# What an archaeal HTH hxlR-type domain asks of a minibinder

The target is an HTH hxlR-type domain-containing protein from Archaea, and the binder is a 78-residue minibinder.

Target sequence: MAFNQQDGNEEICPVVSAIESVGTEARLLVLHYLFDGEKGFNELLRATKLSSKTLSLTLKFLESKSIVEREVVSTRPFKVMYRLTEKGYDLKPVFDELGRWGRKWGDSLL

Starting binder sequence: MTRDEIKARARDFSRERVGDNGELSPEFRSAVDTAADEQLDAIEAQGGSLDMFIDDDDLLEIFLMVVFNEAVDIYLAQ

Every structure and every binding outcome here comes from computation; nothing has been measured in a lab. Each design is compared with its parent, the best design so far, which at first is the starting binder.

## Helices 2 and 4 around the target's F78

Q: Is the Q39V, F63W design predicted to be a stronger or weaker binder than the parent?

A: Much weaker, by prediction, so the starting binder remains the parent. In it, the side chain of binder Q39 (helix 2) hydrogen-bonds to the backbone of target T75 and F78, while binder F63 (helix 4) packs against F78. With both swaps, the model finds no dependable placement for the binder, so the new contacts can't be read. Valine cannot make Q39's hydrogen bonds, which probably hurts, but the wider tryptophan may share the blame.

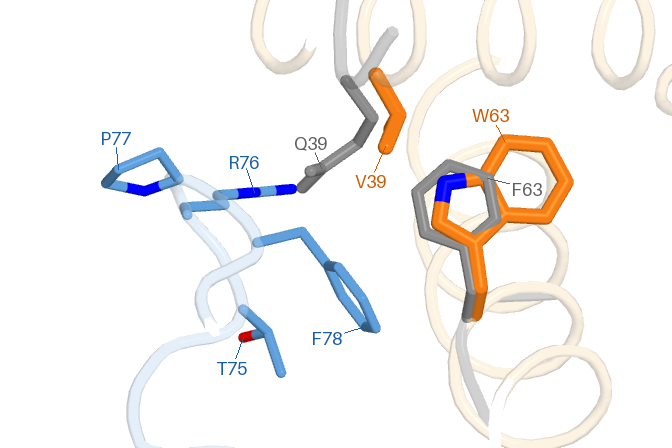
Q39V and F63W near target T75, R76, P77 and F78, with old side chains in gray, new ones in orange and target residues in blue. Here and below, any dashes link polar atoms that lie close in one sampled model; the description keeps to bonds found in a majority of the models.

## Helix 3 and the turn into helix 4

Q: Would the D55P, D58E design be preferred over the parent for engaging the target?

A: No; the two are predicted to bind about equally well, and the parent stays. Binder D55, on helix 3, packs on target L57; proline keeps that contact and adds K60. At the start of helix 4, D58 makes only slight contact with K60 and R70, whereas glutamate forms a salt bridge with R70 but sits near the like-charged E63. Elsewhere, binder I54 loses its packing on K53. These gains and losses may roughly cancel.

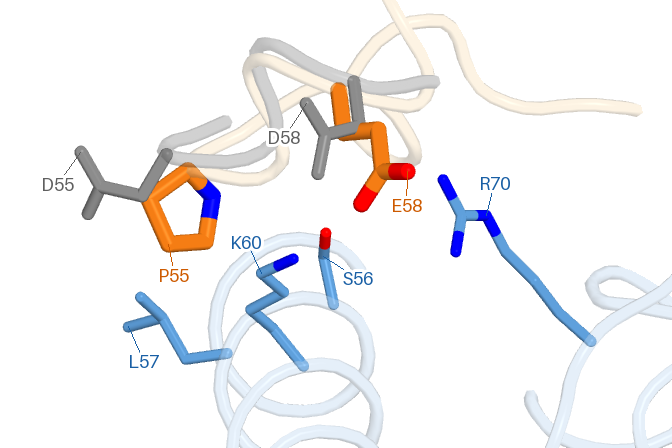
D55P and D58E near target S56, L57, K60 and R70.

Q: Does pairing Q46N with D55Y raise predicted binding?

A: It does, and this design becomes the new parent. Binder Q46, on helix 2, packs on target P77, and its backbone hydrogen-bonds to N42; the shorter asparagine only grazes P77. At position 55, aspartate touches L57 alone, while tyrosine packs across K53, S56, L57 and K60. Tyrosine's larger, aromatic side chain covers more of the target, a likely source of the gain, though the pair was never split.

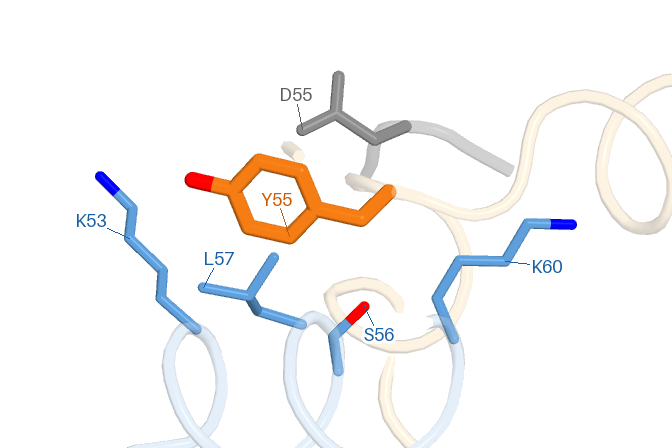
D55Y near target K53, S56, L57 and K60.

## Position 46, the loop at 56 and the face of L59

Q: What do N46A and L59A together do to the predicted strength of the complex?

A: They weaken it severely, and the parent is kept. Binder N46 has only a light touch on target P77, but L59, on helix 4, packs on R70, F78 and V80. After the swaps, the modelled complex has no reliable arrangement to inspect. Alanine is much smaller than leucine, so lost packing at 59 is a reasonable suspect, although N46A came along with it.

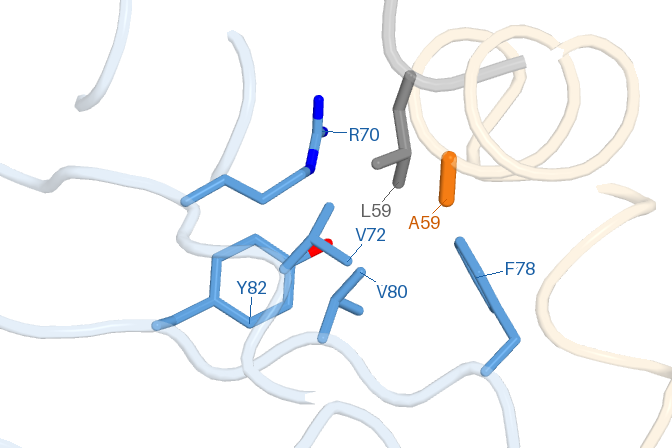
L59A near target R70, V72, F78, V80 and Y82.

Q: Is the combination of D56N and L59M bad news for predicted binding?

A: Yes, it is predicted to bind less well, and the parent stays. Binder D56, in the loop before helix 4, forms salt bridges with target K60 and R70, despite sitting near the acidic E63. Asparagine gives those up for a hydrogen bond to Y82. Methionine at 59 still packs on R70, F78 and V80. The lost negative charge is therefore a plausible cause, though contacts from binder G47, G48 and S49 disappear too.

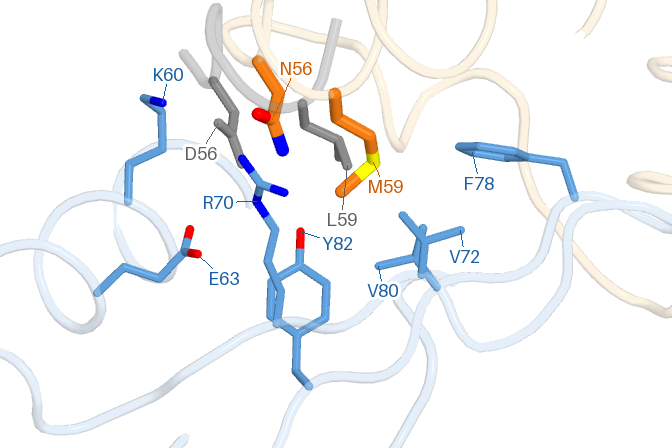
D56N and L59M near target K60, E63, R70, V72, F78, V80 and Y82.

## The start of helix 3

Q: Is the D51E, M52Q design a stronger or weaker binder than the parent, as predicted?

A: Stronger, so it becomes the new parent. Binder D51 hydrogen-bonds to and packs on target S52, and its backbone hydrogen-bonds to S56. Glutamate keeps the S52 contacts but not the backbone one. Binder M52 packs on F41, F78 and V80; glutamine keeps only F41. Y55 also lets go of L57. On paper the interface shrinks, so the contacts don't explain the predicted improvement.

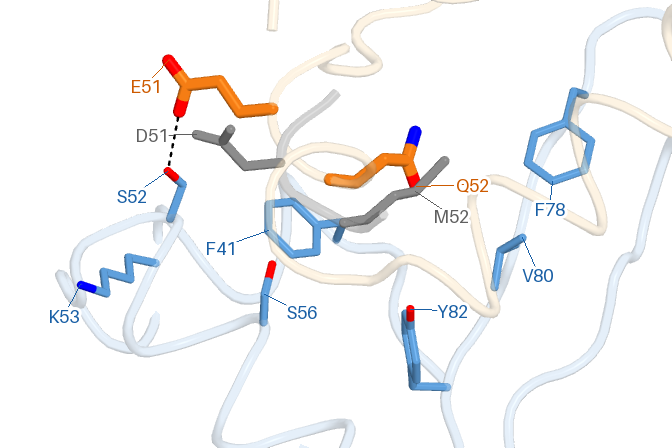
D51E and M52Q near target F41, S52, K53, S56, F78, V80 and Y82.

## Y55, D56 and their neighbor L59

Q: Would the Y55E, L59F design be preferred over the parent for binding the target?

A: No; the parent is predicted to bind far better, and it stays. There, binder Y55 packs on target K53 and L59 packs on R70, F78 and V80. With the swaps, the predicted pose is too uncertain to show what replaces them. Glutamate could in principle attract the positive K53, but it lacks tyrosine's aromatic bulk. Phenylalanine is also bulkier than leucine, and either change could be responsible.

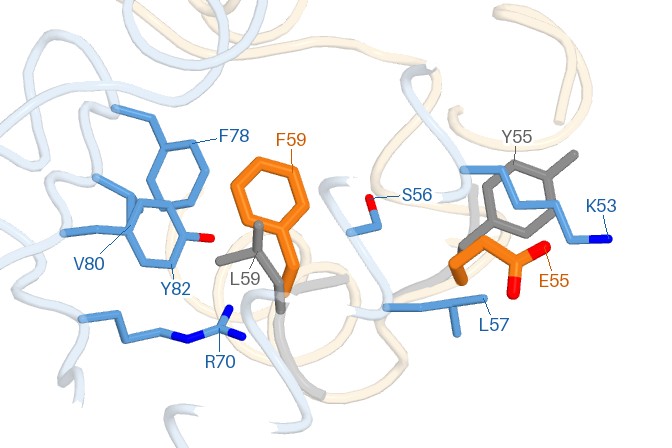
Y55E and L59F near target K53, S56, L57, R70, F78, V80 and Y82.

Q: Do D56W and L59K raise predicted binding?

A: They don't; they lower it sharply, and the parent is retained. Binder D56 holds target K60 and R70 through salt bridges, and L59 packs on R70, F78 and V80. No trustworthy pose emerges for the new pair. The swaps remove a negative charge and add a positive one close to basic residues, which likely works against binding, but their separate effects are unknown.

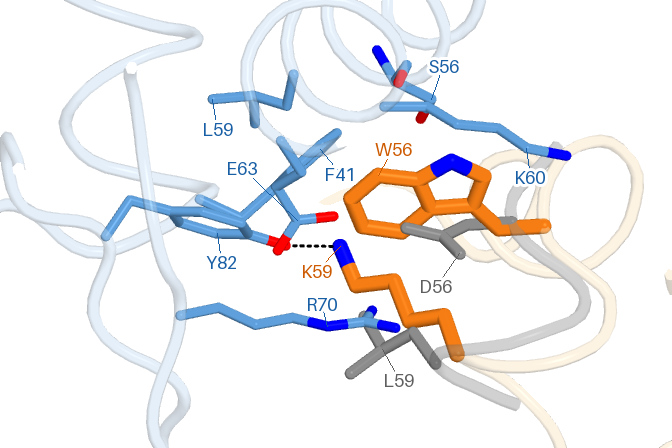
D56W and L59K near target F41, S56, L59, K60, E63, R70 and Y82.

## F63 and the far end of helix 4

Q: What do F63L and D73E do to the predicted strength of the complex?

A: Nothing notable; binding is predicted to be about level, and the parent stays. Leucine at binder position 63 still packs on target F78, and glutamate at 73 keeps the salt bridge with R76. Both swaps preserve the general character of the side chain, greasy in one case and acidic in the other, which probably explains the small effect.

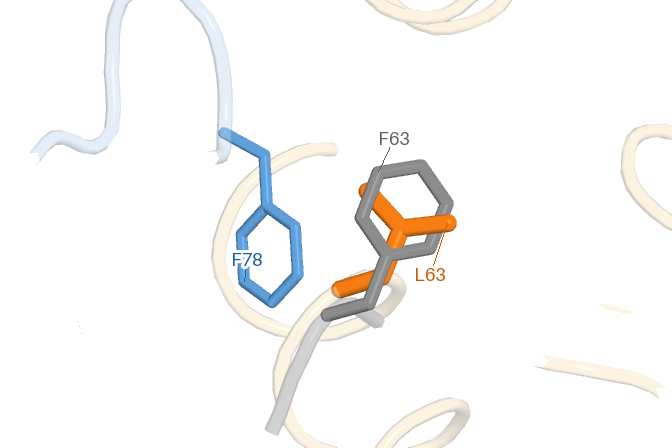
F63L near target F78.

Q: Is it bad news for predicted binding to bring in S49I and F63Y?

A: Yes, the design is predicted to be weaker, and the parent is kept. Binder S49, in the loop before helix 3, hardly meets target N42, while isoleucine packs on F78. Tyrosine at 63 still packs on F78 as phenylalanine did. Yet binder F53 loses F78, and D73 loses its salt bridge with R76. That missing charge pairing may contribute, but neither swap can be singled out.

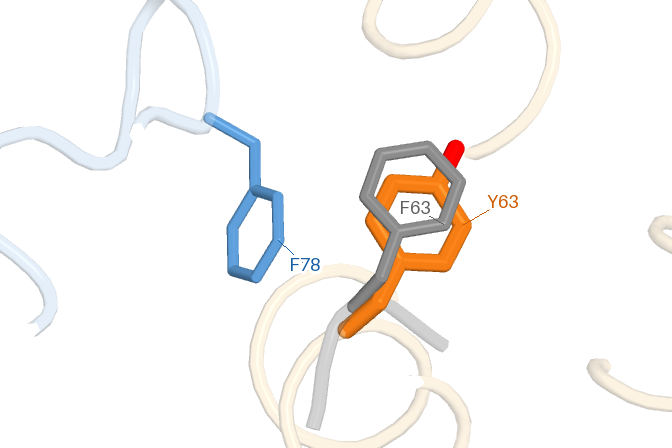
F63Y near target F78.

## Helix 2 and L59 together

Q: Is the N46L, L59I design a stronger or weaker binder than the parent, by prediction?

A: Weaker, so the parent stays. Binder N46 packs on target P77 in the parent, and leucine has no lasting contact with the target. Isoleucine at 59 still reaches R70, F78 and V80. Binder Q52 gains a hydrogen bond to Y82, but E51 no longer packs on S52. The lost contact at 46 may matter, though isoleucine's different shape could too.

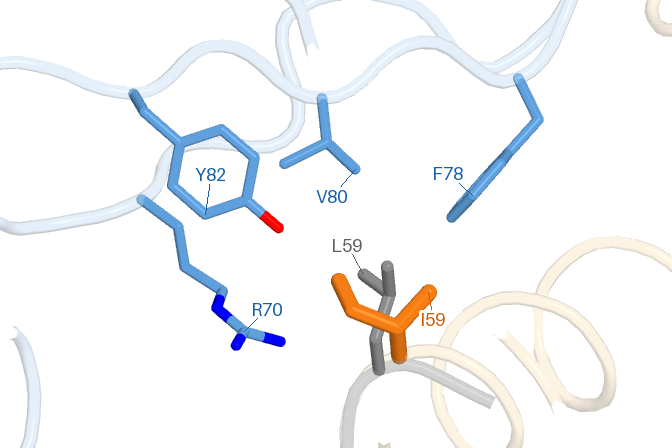
L59I near target R70, F78, V80 and Y82.

Q: Would the Q39V, Y55D design be preferred over the parent in the predictions?

A: No, the parent is predicted to bind far better and is kept. Binder Q39 hydrogen-bonds to the backbone of target T75 and F78, and Y55 packs on K53. The swapped design has no pose firm enough to read. Aspartate at 55 was present in the starting binder, so losing Q39's hydrogen bonds is a reasonable suspect, but the pair leaves this unproven.

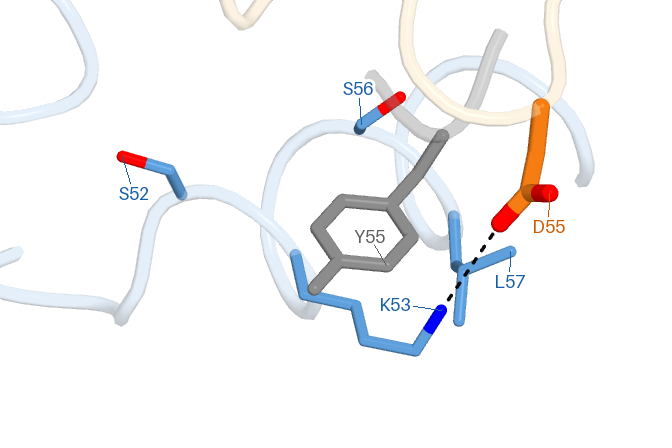
Y55D near target S52, K53, S56 and L57.

Q: Does swapping in L59Q and E70M raise predicted binding?

A: It doesn't; it lowers it greatly, and the parent stays. Glutamine at binder position 59 keeps target F78 and V80 and hydrogen-bonds to Y82, but loses R70. Methionine at 70 still packs on R76 without glutamate's salt bridge. Contacts from E51 to S52 and from F53 to F78 go as well. Putting a polar side chain in leucine's greasy spot is a likely cost, though E70M may add to it.

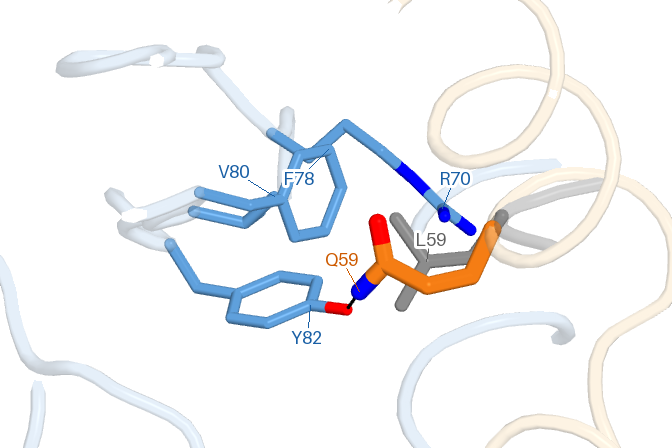
L59Q near target R70, F78, V80 and Y82.

## Positions 62 and 70 on helix 4

Q: What do I62M and E70Q do to the predicted strength of the complex?

A: They strengthen it, and this design becomes the new parent. Binder I62 packs on target F78; methionine covers F78 and R70. Glutamine at 70 still packs on R76 but gives up glutamate's salt bridge. Q39 adds packing on P77, and Q52 gains a hydrogen bond to Y82, while I43 and F53 lose F78. Methionine's longer side chain may help by reaching R70, but the two swaps were not separated.

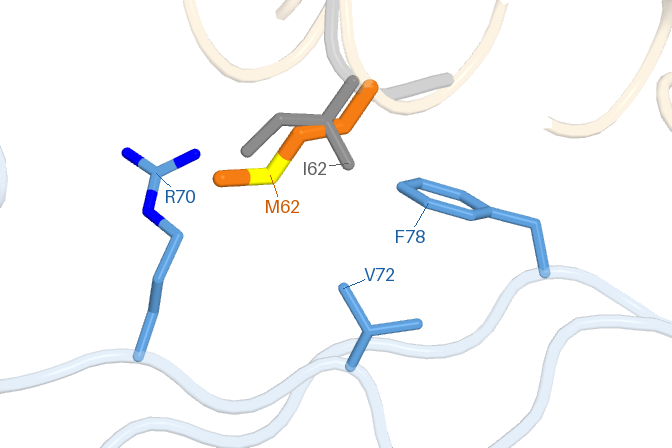
I62M near target R70, V72 and F78.

## F63 with positions away from the target

Q: Is the pairing of S30A with F63L bad news for predicted binding?

A: Yes, it is predicted to weaken the complex, and the parent stays. Binder S30, on helix 2, has no lasting target contact before or after. Leucine at 63 still packs on target F78, but E51 loses S52 and Q52 loses its hydrogen bond to Y82. Leucine lacks phenylalanine's aromatic ring, a possible cost here, even though F63L with D73E was neutral in an earlier parent.

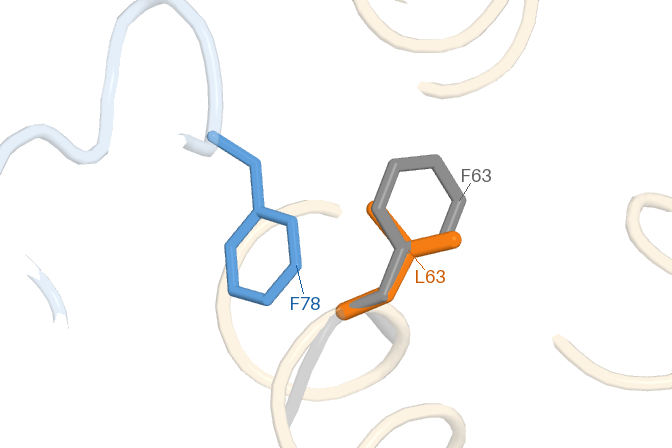
F63L near target F78.

Q: Is the A10N, F63L design predicted to be a stronger or weaker binder than the parent?

A: Much weaker, so the parent is kept. Binder A10, on helix 1, lies away from the target, as does its asparagine replacement. L63 keeps F78, and the losses at E51 and Q52 match those seen with S30A, so contacts don't explain the larger drop. Asparagine generally favors helices less than alanine does, so a disturbed helix 1 is one possibility.

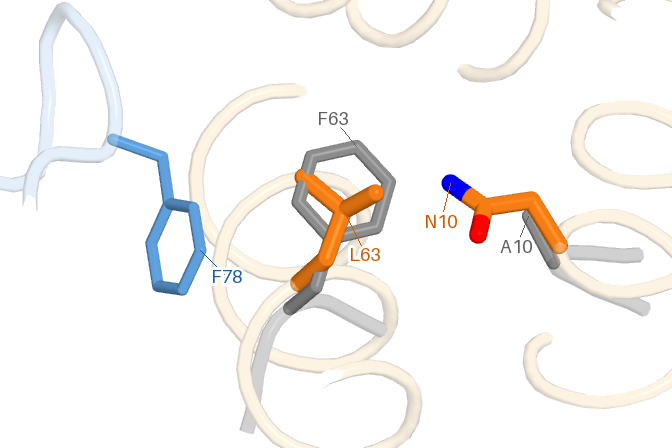
A10N and F63L, shown with target F78.

## The best design and what the target wants

The best design overall is the one that introduced I62M and E70Q. It also carries Q46N, D51E, M52Q and D55Y, and is predicted to bind far better than the starting binder.

Final binder sequence: MTRDEIKARARDFSRERVGDNGELSPEFRSAVDTAADEQLDAIEANGGSLEQFIYDDDLLEMFLMVVFNQAVDIYLAQ

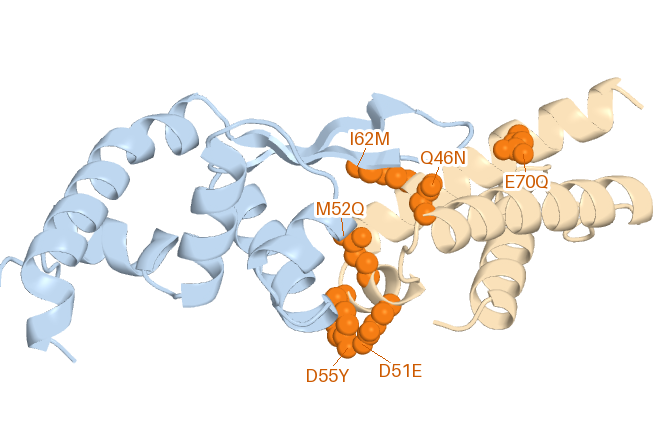
The whole final complex, with the target in pale blue, the binder in pale orange and the side chains changed from the start as orange spheres.

The predictions favor a greasy center on helix 4. Leucine at 59 is the safest choice: alanine, methionine, phenylalanine, lysine, isoleucine and glutamine all appeared in weaker designs, though always with a second swap. Methionine at 62 suits target F78 and R70 in the best design. At 63, phenylalanine is the sound default; leucine ranged from neutral to much worse depending on its company.

Around that center, position 39 seems to need a side chain that can hydrogen-bond to the target's backbone at T75 and F78, and both designs with valine there fell far behind. Position 56 favors an acid facing K60 and R70. Tyrosine at 55 and asparagine at 46 belong to the best design, with glutamate at 51 and glutamine at 52, but each arrived in a pair, so their individual worth is unsettled.

What to avoid, by the same predictions, is shrinking L59 or making it polar or positively charged, and removing the negative charge at 56. Charge isn't needed everywhere, though: glutamine at 70 fits the best design while still packing on R76. Finally, contact lists have limits: some predicted gains came with fewer contacts, and swaps far from the target can still accompany large losses.